Interviewer: The target is a universal stress protein from Alicyclobacillus: MNTVILAVDGSKPSEKAAASAADLLKHYPEARLIVVYAVHPAAFAGGGPVPPSVFEILDQEAQKLWERTRKVLDGLEERATFRTLTGHPVQVICSLAEQEHADLIVMGSHGRSAIDRVILGSVSHGVLNRAARPVLVVR

The starting minibinder is: QNINEVDLVFIFTYDKNDPEELRSVKEILRFLKHLSENGGYEVEYYTYDAEDGKLTELSAEEVEEFLNQ

A model of the two together, with the target as the first chain:
């Protein structure tokens, strides 16, 4: 276990996924973590040109998200790299996993109060189809 | 309702003819089994078939058989 990718989006499931990634780092002392926030700026612009203000908002959101994730990592953040990447989340996550030779992709699910045994979000399902790498989905 | 809530879902594929991939998956499975048995986590395990997009759940017995091969 050398390289783990953690996909975060600011949801509660993604914060729980960060906690599971921290447990992995404790168990695999030589592993490094890549924390990725995948954003699609065009979704904020409604299909038109992306205003400069959208990138400022996304930068502020990324900073807040990293600060929350750092707290969950609690001293393990020195073994982590934070990346904000633009593009479709599935494509971004899969390309990063290939480039970095990731051993595992960790991500949150769309949490619900009712339990479904095999609920995958559209991003989780797309990652499985394209990455050909083990995926840990955290609720 | 939360009594049956699954905390972790591990989904993997492997080539039986690739010893390094098999070893890597087994290492992760052993870790997750440790979390389940000692940490109180509810864990489900699935194999994924990329050709038909289907998930097949592994029972606890099937995970043990996989680890002991």
């Amino acid at each position: 276990m050398n390289t783990v990718i953690l996909a975060v989006d600011g949801s509660k499931p993604s914060e729980k996924a960060a906690a599971s990634a921290a447990d992995l780092l404790k168990h695999y002392p030589e592993a490094r973590l890549i924390v990725v926030y995948a954003v699609h700026p065009a979704a904020f612009a409604g299909g038109g040109p992306v205003p400069p203000s959208v990138f400022e908002i996304l930068d502020q959101e990324a900073q807040k998200l990293w600060e929350r994730t750092r707290k969950v990592l609690d001293g393990l953040e020195e073994r982590a790299t934070f990346r904000t990447l633009t593009g479709h989340p599935v494509q971004v996550i899969c390309s990063l996993a290939e480039q970095e030779h990731a051993d595992l992709i960790v991500m949150g699910s769309h949490g619900r109060s009712a339990i479904d045994r095999v609920i995958l979000g559209s991003v989780s399902h797309g990652v499985l189809n394209r990455a050909a790498r083990p995926v840990l989905v955290v609720r | 309702q939360n009594i049956n809530e699954v905390d972790l879902v591990f989904i993997f594929t492997y080539d039986k003819n690739d010893p390094e991939e098999l070893r890597s998956v087994k290492e992760i499975l052993r870790f997750l089994k440790h979390l389940s048995e000692n940490g109180g986590y509810e864990v489900e395990y699935y194999t994924y078939d990329a050709e038909d997009g289907k998930l097949t759940e592994l029972s606890a017995e099937e995970v043990e058989e996989f680890l002991n091969q």

Designer: All the structures and binding outcomes here are computed, not measured.

Interviewer: Should I expect the binder mutation p.Leu55Lys to leave binding intact, or change it?

Designer: Change it, for the worse, in the prediction. Leu55, on the third strand, grazes target Leu120, while lysine grazes target Asn129. Losing a little hydrophobic contact may be the cost. The starting design remains the parent, which only a better design replaces.

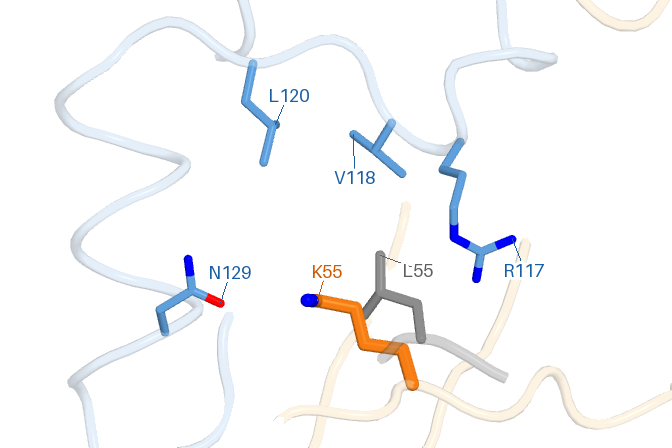
p.Leu55Lys, with the old side chain gray, the new one orange, and target residues including Leu120 and Asn129 blue. These views use one predicted model apiece and draw its polar contacts as dashes; the discussion ignores those that don't recur across predictions.

Interviewer: Tell me whether p.Leu32Ile affects binding.

Designer: It doesn't appear to in the model. Both isomers rest against target Leu136 from the binder's first helix, so the change in branching seems tolerated. The parent keeps leucine.

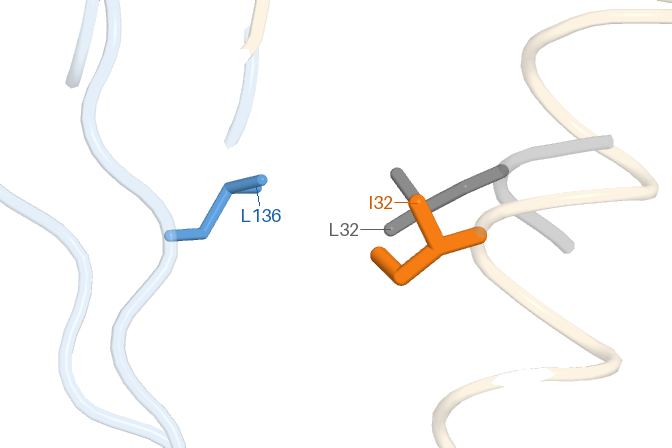
p.Leu32Ile with target Leu136.

Interviewer: How is the thermodynamic favourability of binding affected by p.Glu44Asp?

Designer: It is predicted to be about the same. Neither acid makes a lasting target contact from this second-strand position. Binder Val9 gains contact with target Arg139, without evident benefit.

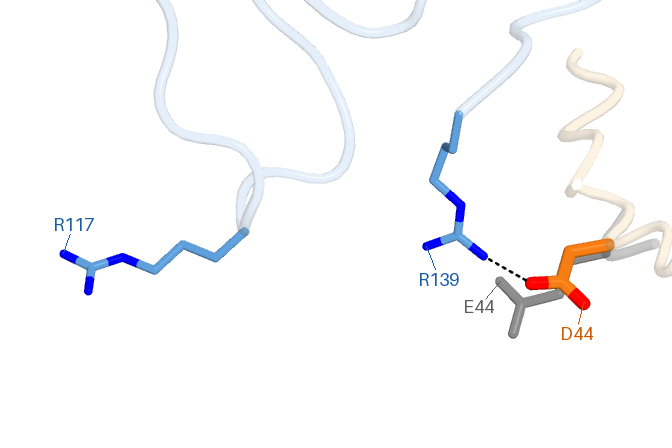
p.Glu44Asp with target Arg117 and Arg139.

Interviewer: Is it true that p.Thr13Ile together with p.Tyr48Lys would leave binding unaffected?

Designer: No, predicted binding rises, and this design becomes the parent. In a binder loop, Ile13 meets target Ala132, where threonine has no steady partner. On the second strand, Tyr48 lies against target Leu128 and Asn129, hydrogen bonding to the latter. Lysine instead bonds to the backbone of target Leu128, Asn129 and Ala131. Carbonyls exposed at a helix's end plausibly suit its positive charge, though this design alone cannot divide the credit.

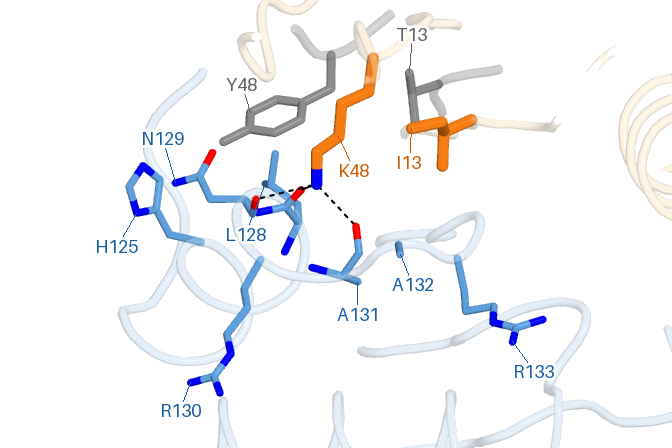
p.Thr13Ile and p.Tyr48Lys with target Leu128, Asn129, Ala131 and Ala132.

Interviewer: Describe the binding consequence of p.Glu44Gln plus p.Leu55Tyr.

Designer: Decline, as modelled. Gln44 newly brushes target Arg117 and Val118. Tyr55 replaces a light touch on target Leu128 with hydrogen bonds to that residue's backbone and to target Asn129, while binder Lys48 loses its bond to target Ala131. Tyrosine may compete with the lysine, but neither mutation is isolated.

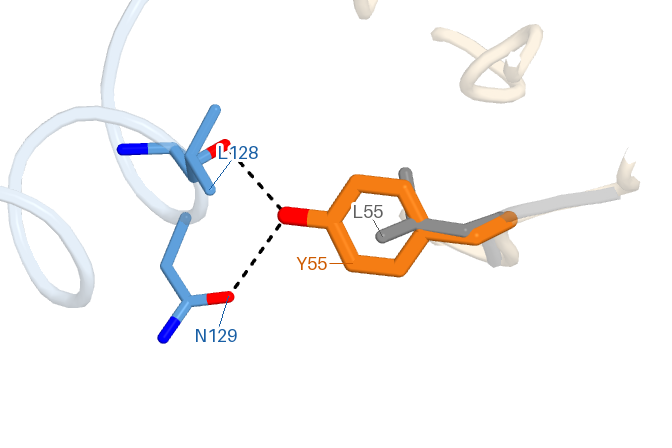
p.Leu55Tyr with target Leu128 and Asn129.

Interviewer: Should I expect p.Glu44Arg to leave binding intact, or change it?

Designer: Expect a change for the worse. Like glutamate, arginine finds no steady partner, and elsewhere binder Phe31 loses contact with target Tyr28. The contacts don't clearly explain the cost of this charge reversal.

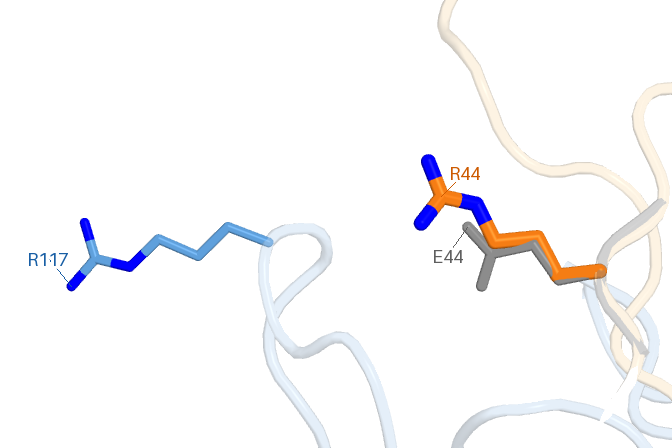
p.Glu44Arg with target Arg117.

Interviewer: Tell me whether p.Leu32Phe affects binding.

Designer: It seems to: predicted binding weakens sharply. The ring still meets target Leu136, but binder Phe10 loses target Val135, and binder Glu27 loses its bond to target Met1 and its packing against target Tyr28. Since isoleucine is tolerated here, the ring is probably too bulky.

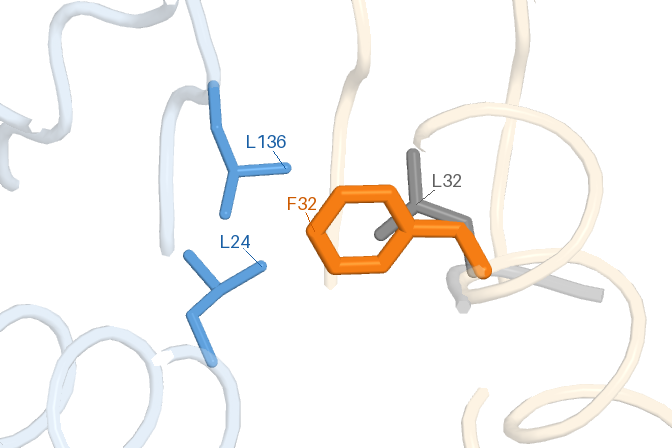
p.Leu32Phe with target Leu24 and Leu136.

Interviewer: How is the favourability of binding affected by the reversion p.Lys48Tyr?

Designer: It goes far down in the prediction. Tyrosine recovers its earlier contacts, but lysine's bonds to the target backbone vanish. The binder shifts, its Ile13 leaving target Ala132 and its Ile28 reaching target Pro134. This isolates Lys48 as important to the parent, probably for capping the target helix.

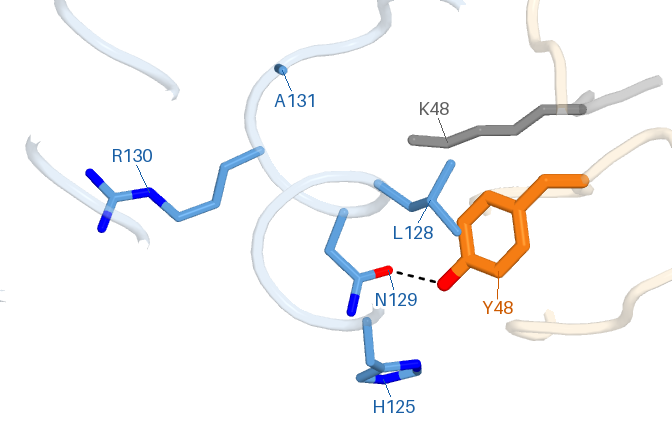
p.Lys48Tyr with target Leu128, Asn129 and Ala131.

Interviewer: Is it true that p.Phe10Arg with p.Ser24Ala would leave binding unaffected?

Designer: No, computed binding drops steeply. Phe10, on the first strand, nestles among target Leu104, Pro134, Val135 and Leu136, whereas arginine only skims Val135. The binder moves and, despite some new contacts, loses backbone bonds to target Val137 and Arg139. In the first helix, Ala24 keeps serine's contact with target Asp103. A charge on a hydrophobic patch is the likelier cause, although the mutations aren't separated.

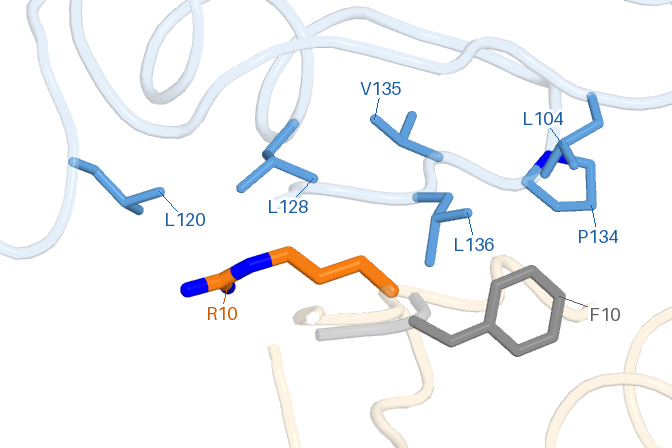
p.Phe10Arg with target Leu104, Pro134, Val135 and Leu136.

Interviewer: Describe the binding consequence of p.Phe31Ala.

Designer: None, essentially, in the model. From the first helix, Phe31 touches target Asp23, Leu24, His27 and Tyr28; alanine keeps His27 and Tyr28. Neighbours may compensate, as binder His34 reaches target His27 and binder Leu35 reaches target Leu24. The parent keeps phenylalanine.

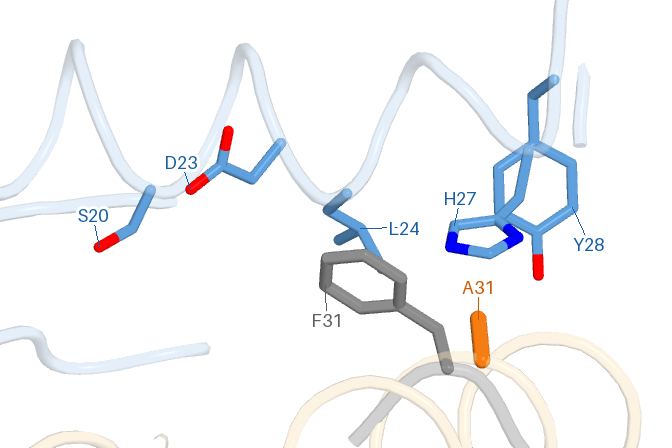
p.Phe31Ala with target Asp23, Leu24, His27 and Tyr28.

Interviewer: Should I expect p.Ile13Val to leave binding intact, or change it?

Designer: Leave it intact, by the prediction. Both side chains sit against target Ala132, so the extra carbon seems dispensable. The parent keeps isoleucine.

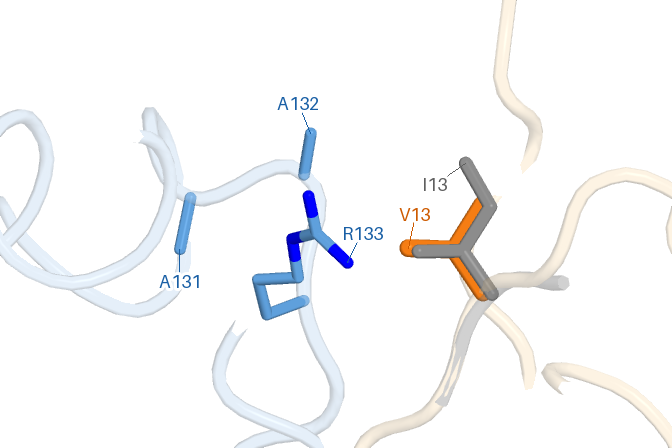
p.Ile13Val with target Ala131, Ala132 and Arg133.

Interviewer: Tell me whether p.Val9Leu affects binding.

Designer: It doesn't appear to, as computed. This first-strand residue pairs with target Val137 through its backbone, and leucine preserves that bond. Valine stays in the parent.

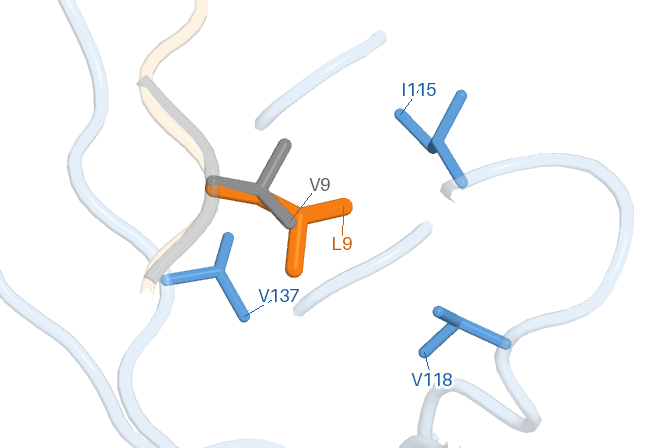
p.Val9Leu with target Ile115, Val118 and Val137.

Interviewer: How is the favourability of binding affected by p.Ser24Phe?

Designer: It is predicted to fall a long way. Serine fits against target Asp103, but phenylalanine only grazes target Asp103 and Met1. Binder Glu27 loses its bond to target Met1, and binder Ile28 parts from target Leu104. The large ring may prop the helix away.

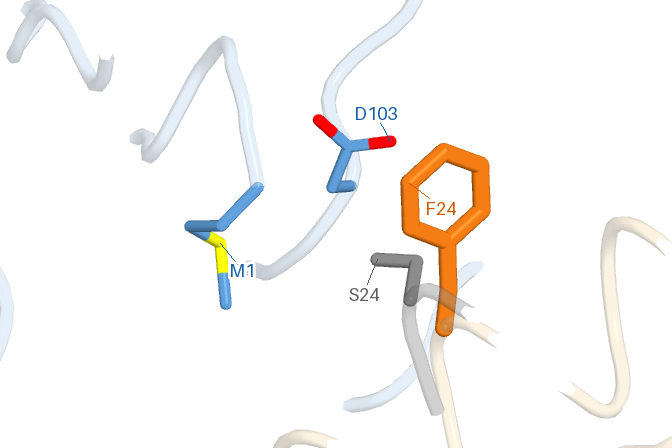
p.Ser24Phe with target Met1 and Asp103.

Interviewer: Is it true that p.Asn4Ile would leave binding unaffected?

Designer: No, modelled binding drops. Asn4, in the binder's opening loop, lightly touches target Arg112, while isoleucine has no stable contact. A polar residue may suit this spot, but so faint a contact explains little.

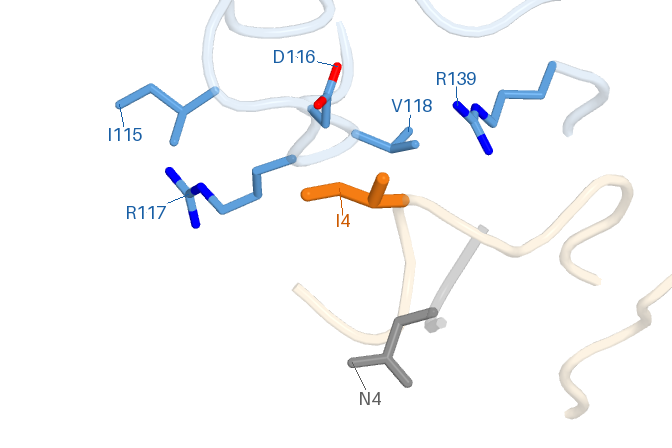
p.Asn4Ile, with the old binder overlaid on the new pose, and target Asp116, Arg117 and Arg139.

Interviewer: Describe the binding consequence of p.Asp7Glu.

Designer: Decline, the prediction says. This loop residue keeps its backbone bond to target Arg139, and glutamate adds packing and a salt bridge there. Those apparent gains leave the outcome unexplained.

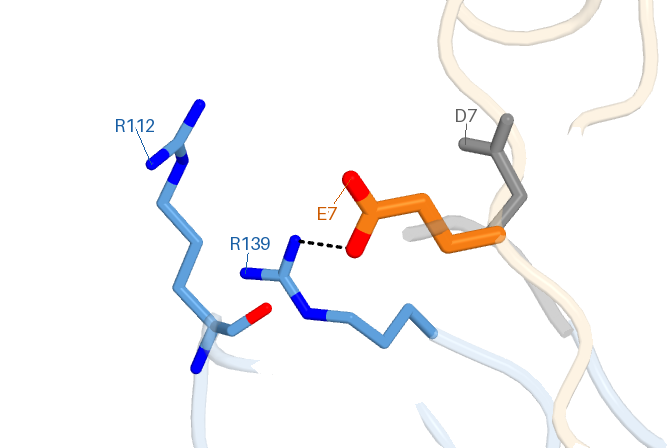
p.Asp7Glu with target Arg112 and Arg139.

Interviewer: Should I expect p.Val9Ile to leave binding intact, or change it?

Designer: Expect a change for the better, making this design the parent. The backbone bond to target Val137 persists and binder Phe31 loses target Tyr28, so the contacts offer no explanation. Perhaps isoleucine helps by combining valine's strand-favouring branching with leucine's size.

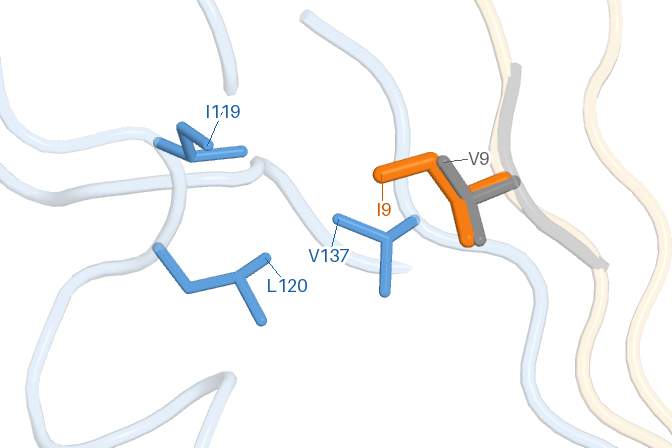
p.Val9Ile with target Ile119, Leu120 and Val137.

Interviewer: Tell me whether p.Phe31Trp affects binding.

Designer: It seems to: predicted binding improves, and the mutation is kept. Tryptophan retains phenylalanine's packing against target Leu24 and His27, reaches target Ser20 and Leu136, and hydrogen bonds to target Asp23. Since alanine does about as well as phenylalanine, the gain probably reflects the indole's particular reach and its NH donor.

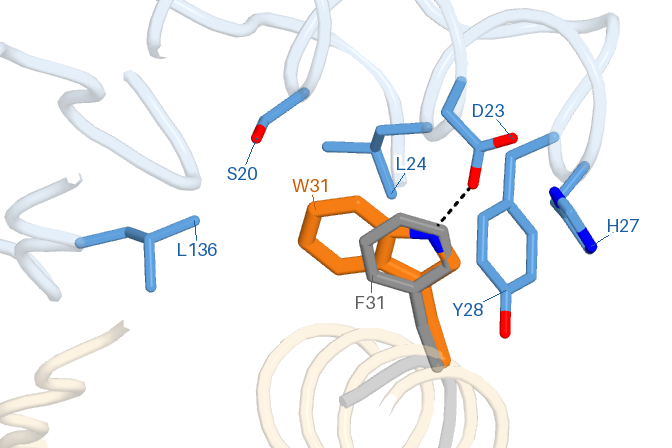
p.Phe31Trp with target Ser20, Asp23, Leu24, His27 and Leu136.

Interviewer: Which design is best overall?

Designer: The one carrying p.Val9Ile, p.Thr13Ile, p.Phe31Trp and p.Tyr48Lys. It has a confidently modelled interface and is predicted to bind far better than the start: QNINEVDLIFIFIYDKNDPEELRSVKEILRWLKHLSENGGYEVEYYTKDAEDGKLTELSAEEVEEFLNQ

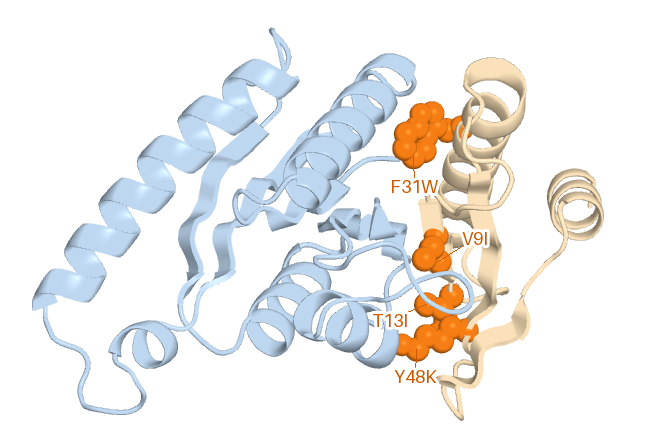
The final complex, with the target pale blue, the binder pale orange, and side chains that differ from the start as orange spheres.

Interviewer: What does this target want from a binder?

Designer: The predictions favour backbone pairing of binder residues 7, 9 and 11 with target Arg139, Val137 and Val135. Along that stretch, they favour isoleucine at 9 and phenylalanine at 10, the latter on the hydrophobic patch around target Leu104 and Leu136, and they accept isoleucine or valine at 13. Lysine at binder position 48 suits the exposed end of the target helix. The binder's first helix does best with a small residue at 24, tryptophan at 31, and leucine or isoleucine at 32.

On the binder, the predictions argue against phenylalanine at 24 or 32, tyrosine at 48, and probably arginine at 10. Smaller penalties accompany Ile4, Glu7, Arg44, Lys55 and the pairing of Gln44 with Tyr55, so an added salt bridge or hydrogen bond is not enough reason to keep a mutation.